# Shaping a nanobody against a CBS domain-containing protein

The target is a CBS domain-containing protein from Actinomycetes, possibly a single domain of it, and the binder is a nanobody.

Target sequence: MSAAAPTVAEVMLRRPTRHTADITVGAARAALEESPKFHLLLLVHDGVLVGTLDDGDLAAHADEASPARDLASRDGRTVGPAAPADPVRQDMRTTGIRRLAVVDEGMRLLGLLCLTASGSGFCTDDGVDEMRRARRSD

Starting nanobody: QVQLQESGGGLVQAGGSLRLSCAASGSIIQYYPVTWYRQAPGKQREWVATMKYGEPNKYASSVEGRFTLSRDNAKNTVYLQMNSLKPEDTAVYYCNLELFLRNYWGQGTQVTVSS

Computed backbone of the complex, before any changes:
């Protein structure tokens, strides 16, 4: 790979929204309803990713008071920071996965890899901040 | 399109060796879990070995010490070196790539170990 080809670490969002690992099914469903349909919930305990959830996971039959982590994928939506970004982008497009948690070998959460709507690039911290401002007064 | 192709199976005498290959296209597989499974006639598919980025290779107890995973990143290929083969290793061997939440399978390659 040439020196111009970025890694996942170089293109990831560094401050993704996180949720407590204790989140209930009901609270997780509510969090996804507040956001666009392709959001990924990151369940974190002491900096370590415990699991990820999307609306497909939460569609399963479960008591709303039960732990959402029981429905979560532990590492099915993760990628390492050293992986080359463009091949990973292509794999995300092929599979239809638009967000990946970026984790080290100890599952410590490092960031979030987020595909743009077109899939031709990755969301940037600046672009995400602009979208948040456009959606609400803050 | 992600595709996997197993090769390297065949007929071998007990005590012999074979090297299976799992060649991939459409994805750079070195960054994702690659697992070998096998299925003997009339039996359930069983886990054989897993190569996962950044972790030591893992093996089923029935093959540990005899089978070795390796890879050639330039060829986008994972290998299963099978030594000291026994008749009970006779099976169709399948390669699986876990790409995020999707599993891709090859068509399988037959290994037959004669006594």
């Amino acid at each position: 790979m040439s020196a111009a080809a970025p890694t996942v670490a170089e293109v990831m969002l560094r401050r993704p929204t996180r949720h407590t690992a204790d989140i209930t099914v009901g609270a997780a469903r509510a969090a996804l309803e507040e956001s666009p349909k392709f959001h990924l919930l990151l369940l974190v305990h002491d900096g370590v990713l415990v699991g990820t959830l999307d609306d497909g996971d939460l569609a399963a039959h479960a008591d709303e008071a039960s732990p959402a982590r029981d429905l979560a994928s532990r590492d099915g939506r993760t990628v390492g920071p050293a992986a080359p970004a463009d091949p990973v982008r292509q794999d995300m497009r092929t599979t239809g996965i638009r967000r990946l948690a970026v984790v080290d070998e100890g599952m410590r959460l490092l960031g979030l890899l987020c595909l743009t709507a077109s899939g031709s690039g990755f969301c940037t911290d600046d672009g995400v901040d602009e979208m948040r401002r456009a959606r609400r007064s803050d | 399109q992600v595709q996997l192709q197993e090769s390297g199976g065949g007929l071998v005498q007990a005590g012999g060796s074979l090297r299976l290959s799992c060649a991939a296209s459409g994805s750079i597989i070195q960054y994702y879990p690659v697992t070998w499974y096998r299925q003997a006639p009339g039996k359930q598919r069983e886990w054989v070995a897993t190569m996962k980025y950044g972790e030591p290779n893992k093996y089923a107890s029935s093959v540990e010490g005899r089978f070795t995973l390796s890879r050639d990143n330039a060829k986008n290929t994972v290998y299963l070196q099978m030594n000291s083969l026994k008749p009970e290793d006779t099976a169709v061997y399948y390669c699986n790539l876990e790409l995020f939440l999707r599993n891709y399978w090859g068509q399988g390659t037959q290994v037959t170990v004669s006594s």

Every structure here, and every gain, loss or tie, is a computed estimate and not a measurement. Residues are numbered sequentially along each chain, with no antibody numbering scheme.

The starting design uses all three binding loops. In CDR1, S27 and Y32 hydrogen-bond to D91 on a target helix, I28 rests on P87 of that helix, and Y31 lies against the target's loop residues A83 and P84. In CDR2, K52 forms a salt bridge with target D75. In CDR3, F100 nestles among the target's D91, M92, T95, I97 and L100, while L99 and R102 touch target T95 and L101 meets target G76 and R77. The binder's E98 sits near the like charge of target D75.

Each mutant is made from, and compared with, the best design so far, called the incumbent. Swaps are always in the nanobody.

## G26->S

G26 in CDR1 only grazes target D91. What happens when it gains a small polar side chain?

Computed binding goes down, and the starting design remains the incumbent. The mutant has no reliable pose to inspect. Glycine allows backbone shapes that other residues resist, so the loop may need that freedom.

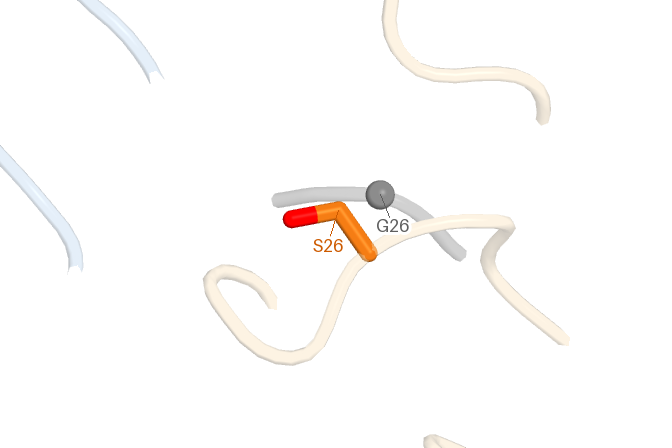
G26->S, with no target residue near enough to draw; close-ups show the old side chain in gray, the new one in orange and target residues in blue. Only one of the repeated predictions is pictured each time, with dashes for its possible hydrogen bonds; only those that persist from model to model count as bonds in the text.

## Y31->A

Y31 in CDR1 lays its ring against target A83 and P84. How does a lone methyl group compare?

The swap is predicted to be beneficial, and the mutant becomes the incumbent. A31 still touches target P84, but the nanobody shifts. I28 now packs on target Q90 and D91, and its backbone hydrogen-bonds to D91. The S27 hydrogen bond and K52 salt bridge disappear, as does the close approach of E98 to target D75. Removing the ring probably lets CDR1 settle more snugly against the helix.

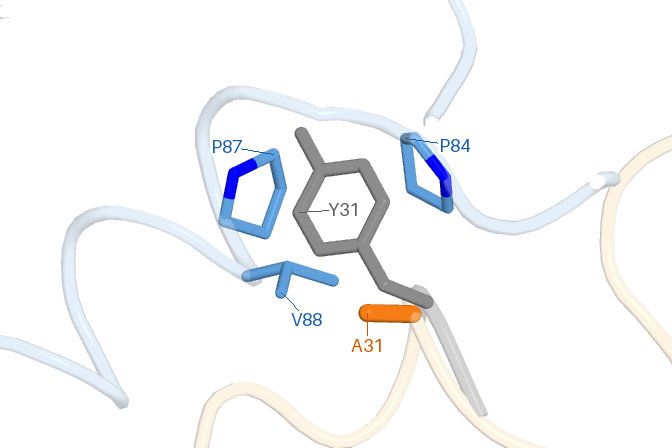
Y31->A near target P84, P87 and V88, with the old binder overlaid on the new pose.

## A31->E and Y32->V

A31 touches target P84, while its neighbor Y32 packs on target V88 and D91 and hydrogen-bonds to the latter. What do an acid and a short branched side chain do here?

Predicted binding is much weaker, and the pair is dropped. No dependable pose emerges. Glutamate brings charge to a nonpolar patch near an aspartate, and valine cannot make tyrosine's hydrogen bond, so either or both could be responsible.

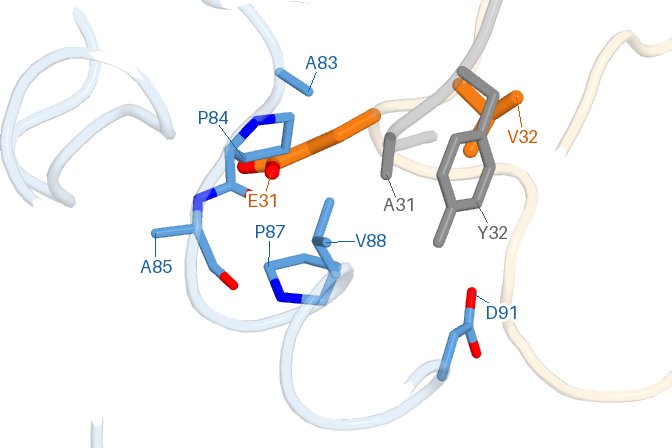
A31->E and Y32->V overlaid on the earlier pose, near target P84, V88 and D91.

## Y53->W

Y53 in CDR2 rests on target A83 and P84. How does a larger ring system fare?

Predicted affinity is lower, so the incumbent stays. The mutant's placement is uncertain, but tryptophan may be too bulky to lie against this loop.

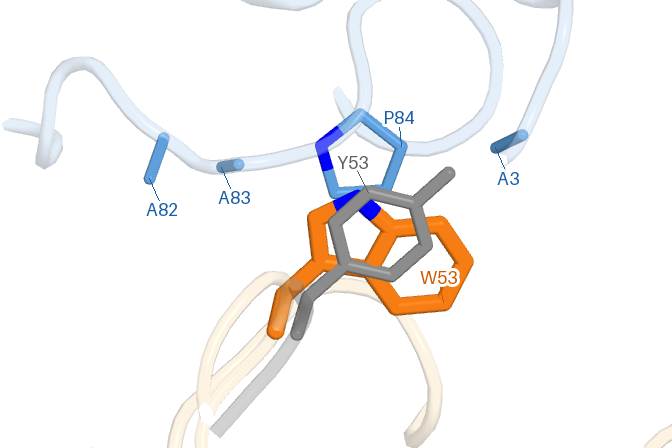
Y53->W overlaid on the earlier pose, beside target A82, A83 and P84.

## I28->H

I28 in CDR1 packs on target P87, Q90 and D91, with a backbone hydrogen bond to D91. What follows from trading it for a polar ring?

Computed binding goes up, and H28 is carried forward. Histidine keeps all of those contacts and adds side-chain hydrogen bonds to target Q90 and D91. This face of the helix is partly polar, and a ring that can both pack and hydrogen-bond seems to match it better than plain hydrocarbon.

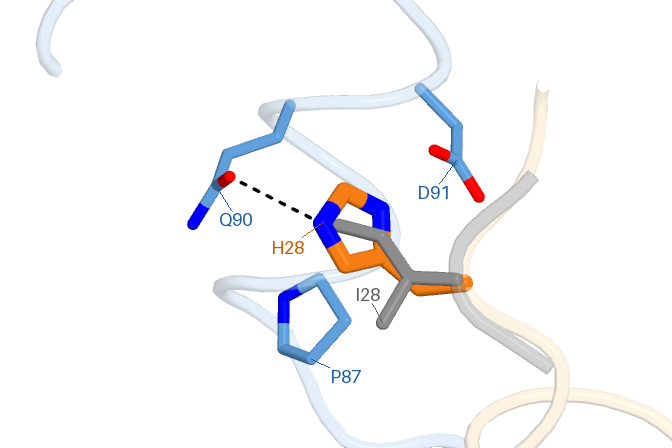
I28->H beside target P87, Q90 and D91.

## Y32->N and Y53->N

Y32 packs on target V88 and D91 and hydrogen-bonds to D91, while Y53 covers target A83 and P84. What if both rings become small amides?

The pair is predicted to be deleterious and is not kept. N32 retains a hydrogen bond to D91 but loses the packing, and N53 touches target A82 and A83. Elsewhere, S27 regains its bond to D91, A31 moves from target P84 to P87 and V88, and L101 leaves target M107. Lost aromatic packing is a plausible cause, though this mutant cannot say at which position.

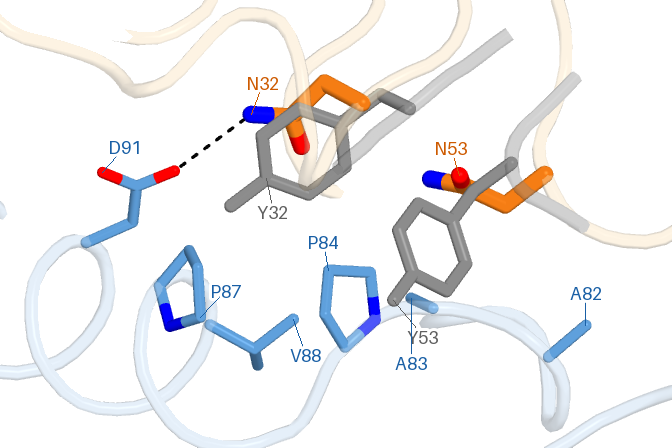
Y32->N and Y53->N near target A82, A83, P84, V88 and D91.

## H28->P

H28 holds target Q90 and D91 through its side chain and D91 through its backbone. What does proline make of this position?

Predicted affinity is far lower, and histidine stays. The mutant cannot be placed with confidence. Proline has neither a backbone NH nor a polar side chain, and it restricts the loop's shape, all of which could undermine the grip on the helix.

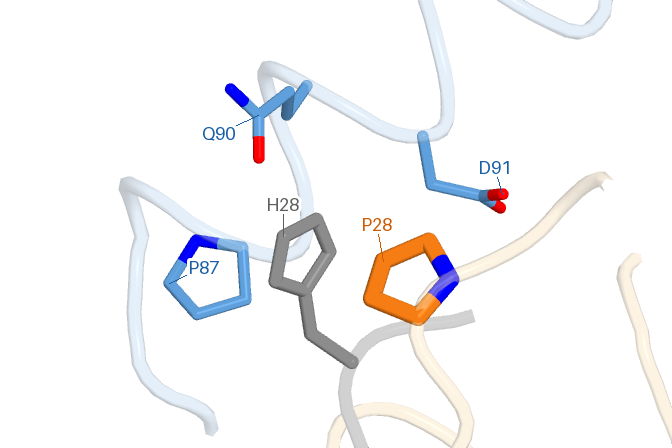
H28->P with target P87, Q90 and D91.

## F100->I

In the incumbent's pose, F100 in CDR3 packs on the target's G76, V79, V88, I97 and L100, and its backbone hydrogen-bonds to that of G76 and R77. How does another hydrophobic residue compare?

Computed binding drops sharply, so F100 is retained. I100 touches the target's D91, M92 and L100, but the backbone bonds are gone. Y32 also loses target V88, and L101 trades target R74 and T78 for I97. A shorter, branched side chain probably cannot fill the space as the flat ring does while keeping the backbone aligned.

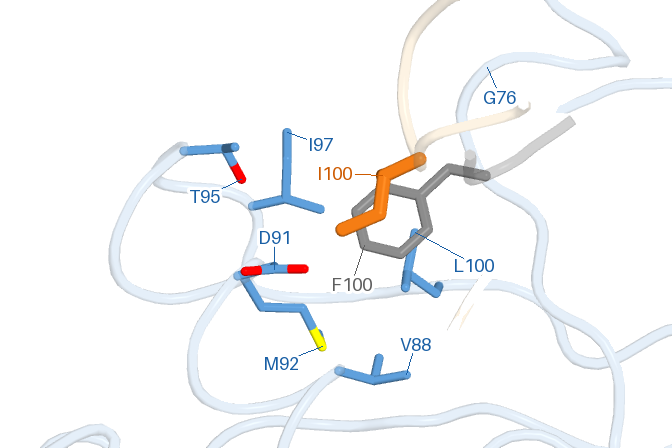
F100->I among the target's G76, V88, D91, M92, I97 and L100.

## S27->R

S27 in CDR1 now only brushes target D91. What comes of putting a positive charge near that acid?

The swap is predicted to be strongly deleterious and is discarded. With no trustworthy pose, the contacts offer no explanation. Arginine might crowd the loop beside H28, since a nearby opposite charge does not guarantee a workable salt bridge.

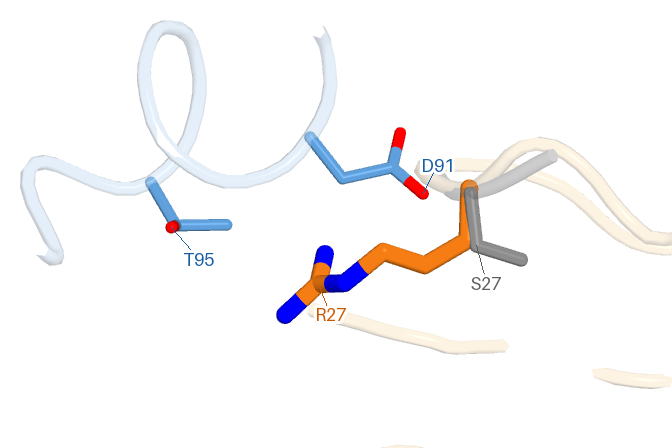
S27->R near target D91 and T95.

## F100->D

F100 sits among nonpolar target side chains, with its backbone bonded to the target's G76 and R77. How does a small acid behave there?

Predicted binding is far weaker, and the incumbent stands. No convincing pose is found. Aspartate would give up the ring's packing and bring a charge into greasy surroundings, which is usually costly.

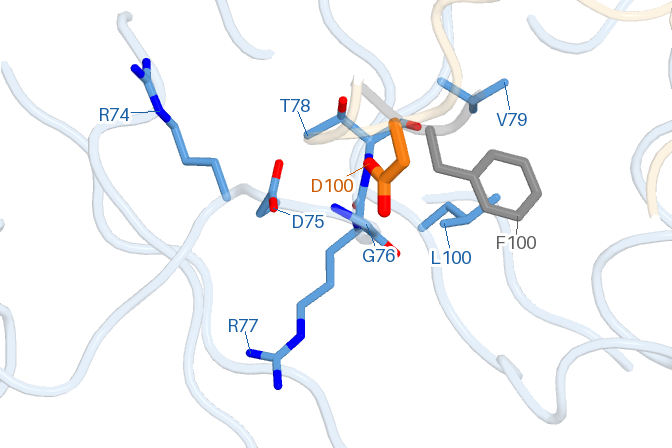
F100->D overlaid on the earlier pose, near target R74 to V79 and L100.

## S27->R and F100->Y

S27 skims target D91, and F100 packs on a patch that includes the target's V88, I97 and L100. What happens when arginine at the first position joins tyrosine at the second?

Computed binding falls steeply, and neither swap is kept. The pose is again unresolved. S27->R alone already causes a large predicted loss, so this mutant says little about the tyrosine.

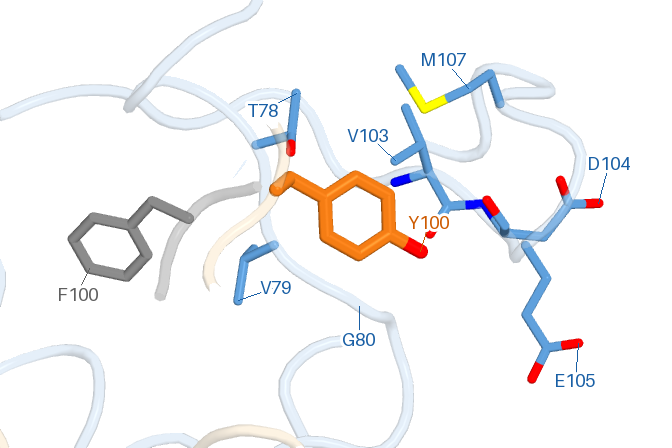
F100->Y overlaid on the earlier pose, near target T78, V79, G80 and E105.

## Y32->K

Y32 packs on target V88 and D91 and hydrogen-bonds to D91. How does lysine, which could pair with that acid, compare?

Predicted affinity is much lower, so tyrosine remains. The model settles on no clear pose. A flexible, charged chain is probably a poor substitute for a ring that covers V88 while holding a hydroxyl toward D91.

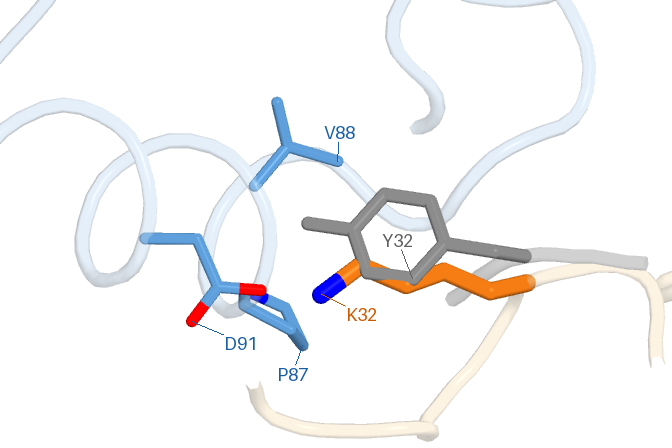
Y32->K overlaid on the earlier pose, with target P87, V88 and D91.

## Y53->I

Y53 lies on target A83 and P84. What if its ring becomes a branched hydrocarbon?

The swap is predicted to be neutral, and the incumbent is unchanged. I53 touches target A82 instead. Modest packing along this loop seems to be enough, with no need for an aromatic ring, although tryptophan shows that not every hydrophobic residue serves.

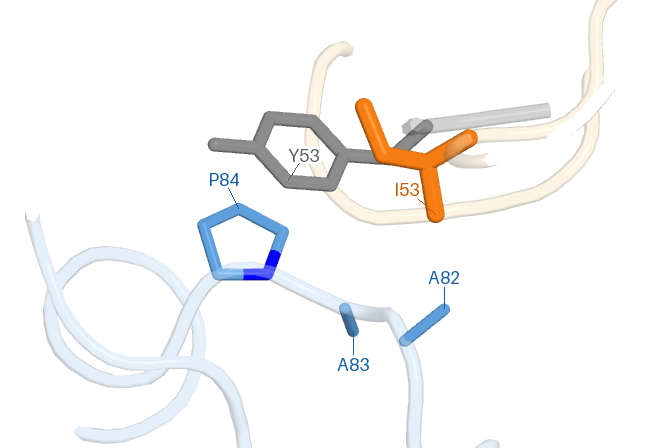
Y53->I beside target A82, A83 and P84.

## H28->R

H28 packs on target P87, Q90 and D91 and hydrogen-bonds to Q90 and D91. What does a longer, positively charged side chain do?

Computed binding goes down, and H28 stays. R28 keeps the packing, the bond to Q90 and the backbone bond, and it forms a salt bridge with D91, while L101 loses target T78. These contacts do not readily explain the loss. Pinning down a flexible side chain may cost more than the salt bridge returns.

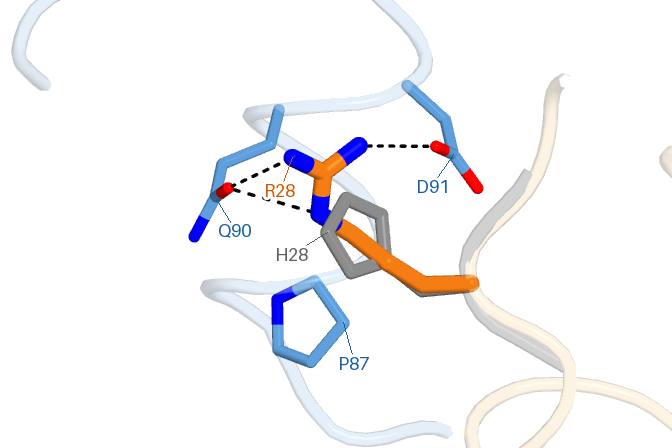
H28->R with target P87, Q90 and D91.

## H28->Y

H28 both packs on and hydrogen-bonds to target Q90 and D91. How does a larger polar ring fare?

Predicted binding is weaker, so the swap is set aside. Y28 keeps the backbone bond and packs on target P87 and Q90, and Y53 picks up target A82. However, the side-chain hydrogen bonds vanish, along with the packing on D91. Histidine's compact ring appears to put its polar atoms at a more suitable distance.

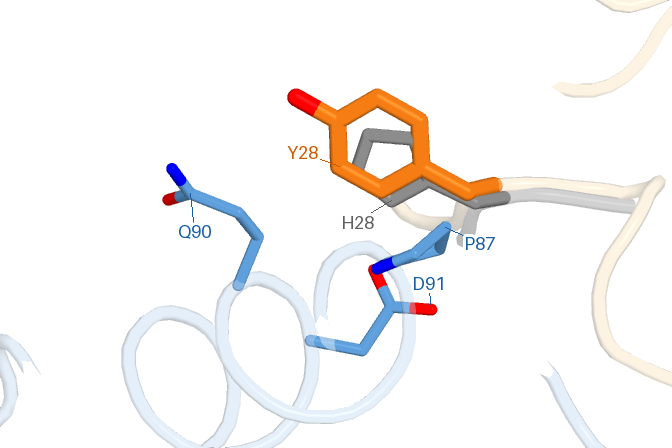
H28->Y next to target P87, Q90 and D91.

## Y32->N

Y32 offers both packing on target V88 and D91 and a hydrogen bond to D91. What does asparagine do here when Y53 is left in place?

The swap is predicted to be deleterious, and the incumbent holds. N32 keeps a hydrogen bond but none of the packing. S27 bonds to D91, A31 gains target P87 and Y53 gains target A82, while L101 loses target M107. This swap could therefore account for the loss in the double asparagine mutant, and it suggests that the ring matters beyond its hydrogen bond.

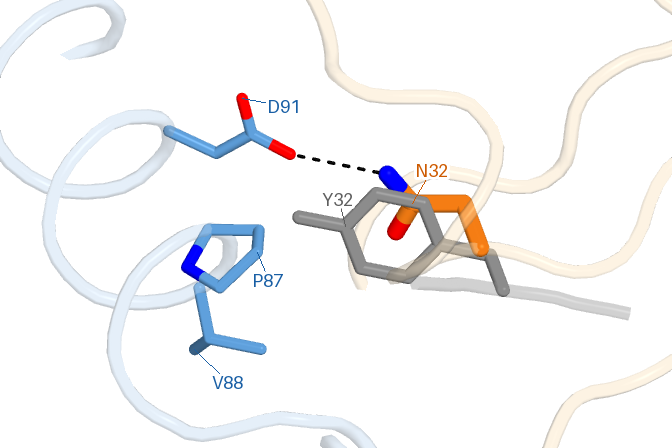
Y32->N near target P87, V88 and D91.

## L101->G and R102->L

In the incumbent's CDR3, L101 packs on target R74, T78 and M107, and R102 forms a salt bridge with target D75. What happens when one loses its side chain and the other its charge?

Computed binding goes up greatly, and this mutant becomes the incumbent. G101 makes backbone-to-backbone hydrogen bonds with target G76 and T78, and L102 packs on target D75 and G76. F100 gives up its contacts with target G76 and V88 but gains a backbone bond to T78. Glycine may let CDR3 lie close along the target's loop, with leucine covering the adjoining surface. Neither swap is tested alone, so the credit belongs to the pair.

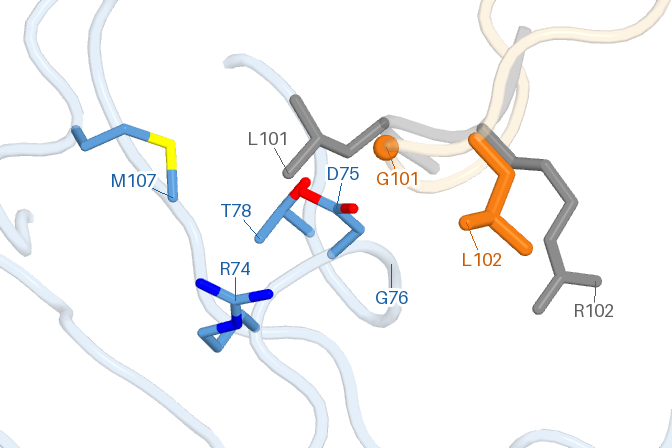
L101->G and R102->L with target R74, D75, G76, T78 and M107.

## What the target wants

The best design carries I28->H, Y31->A, L101->G and R102->L. Its modelled interface is confident, and its predicted binding is much stronger than that of the starting design.

Final nanobody: QVQLQESGGGLVQAGGSLRLSCAASGSHIQAYPVTWYRQAPGKQREWVATMKYGEPNKYASSVEGRFTLSRDNAKNTVYLQMNSLKPEDTAVYYCNLELFGLNYWGQGTQVTVSS

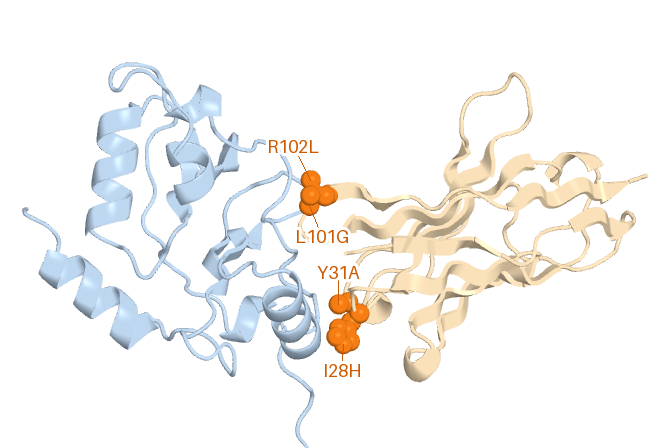
The final complex, with the target in pale blue, the binder in pale orange and the side chains that differ from the start as orange spheres.

On the target's helix, the predictions favor rings that both pack and hydrogen-bond: histidine at binder position 28, facing P87, Q90 and D91, and tyrosine at 32, facing V88 and D91. Near target P84, they prefer small alanine to tyrosine at 31 and accept tyrosine or isoleucine at 53. The binder's K52 ends up in a salt bridge with target E105, though no swap tests its value.

In CDR3, they favor phenylalanine at 100, which in the final model packs on the target's D91, M92, I97 and L100. Glycine at 101 and leucine at 102 are favored together, with the binder's backbone bonded along target G76, R77 and T78.

The predictions disfavor serine at 26, proline or tyrosine at 28, asparagine at 32, tryptophan at 53, and isoleucine or aspartate at 100. They also discourage chasing target D91 with positive charge, since arginine at 27 or 28 and lysine at 32 all lower computed binding. Close packing and well-placed hydrogen bonds appear to suit this surface better than added salt bridges.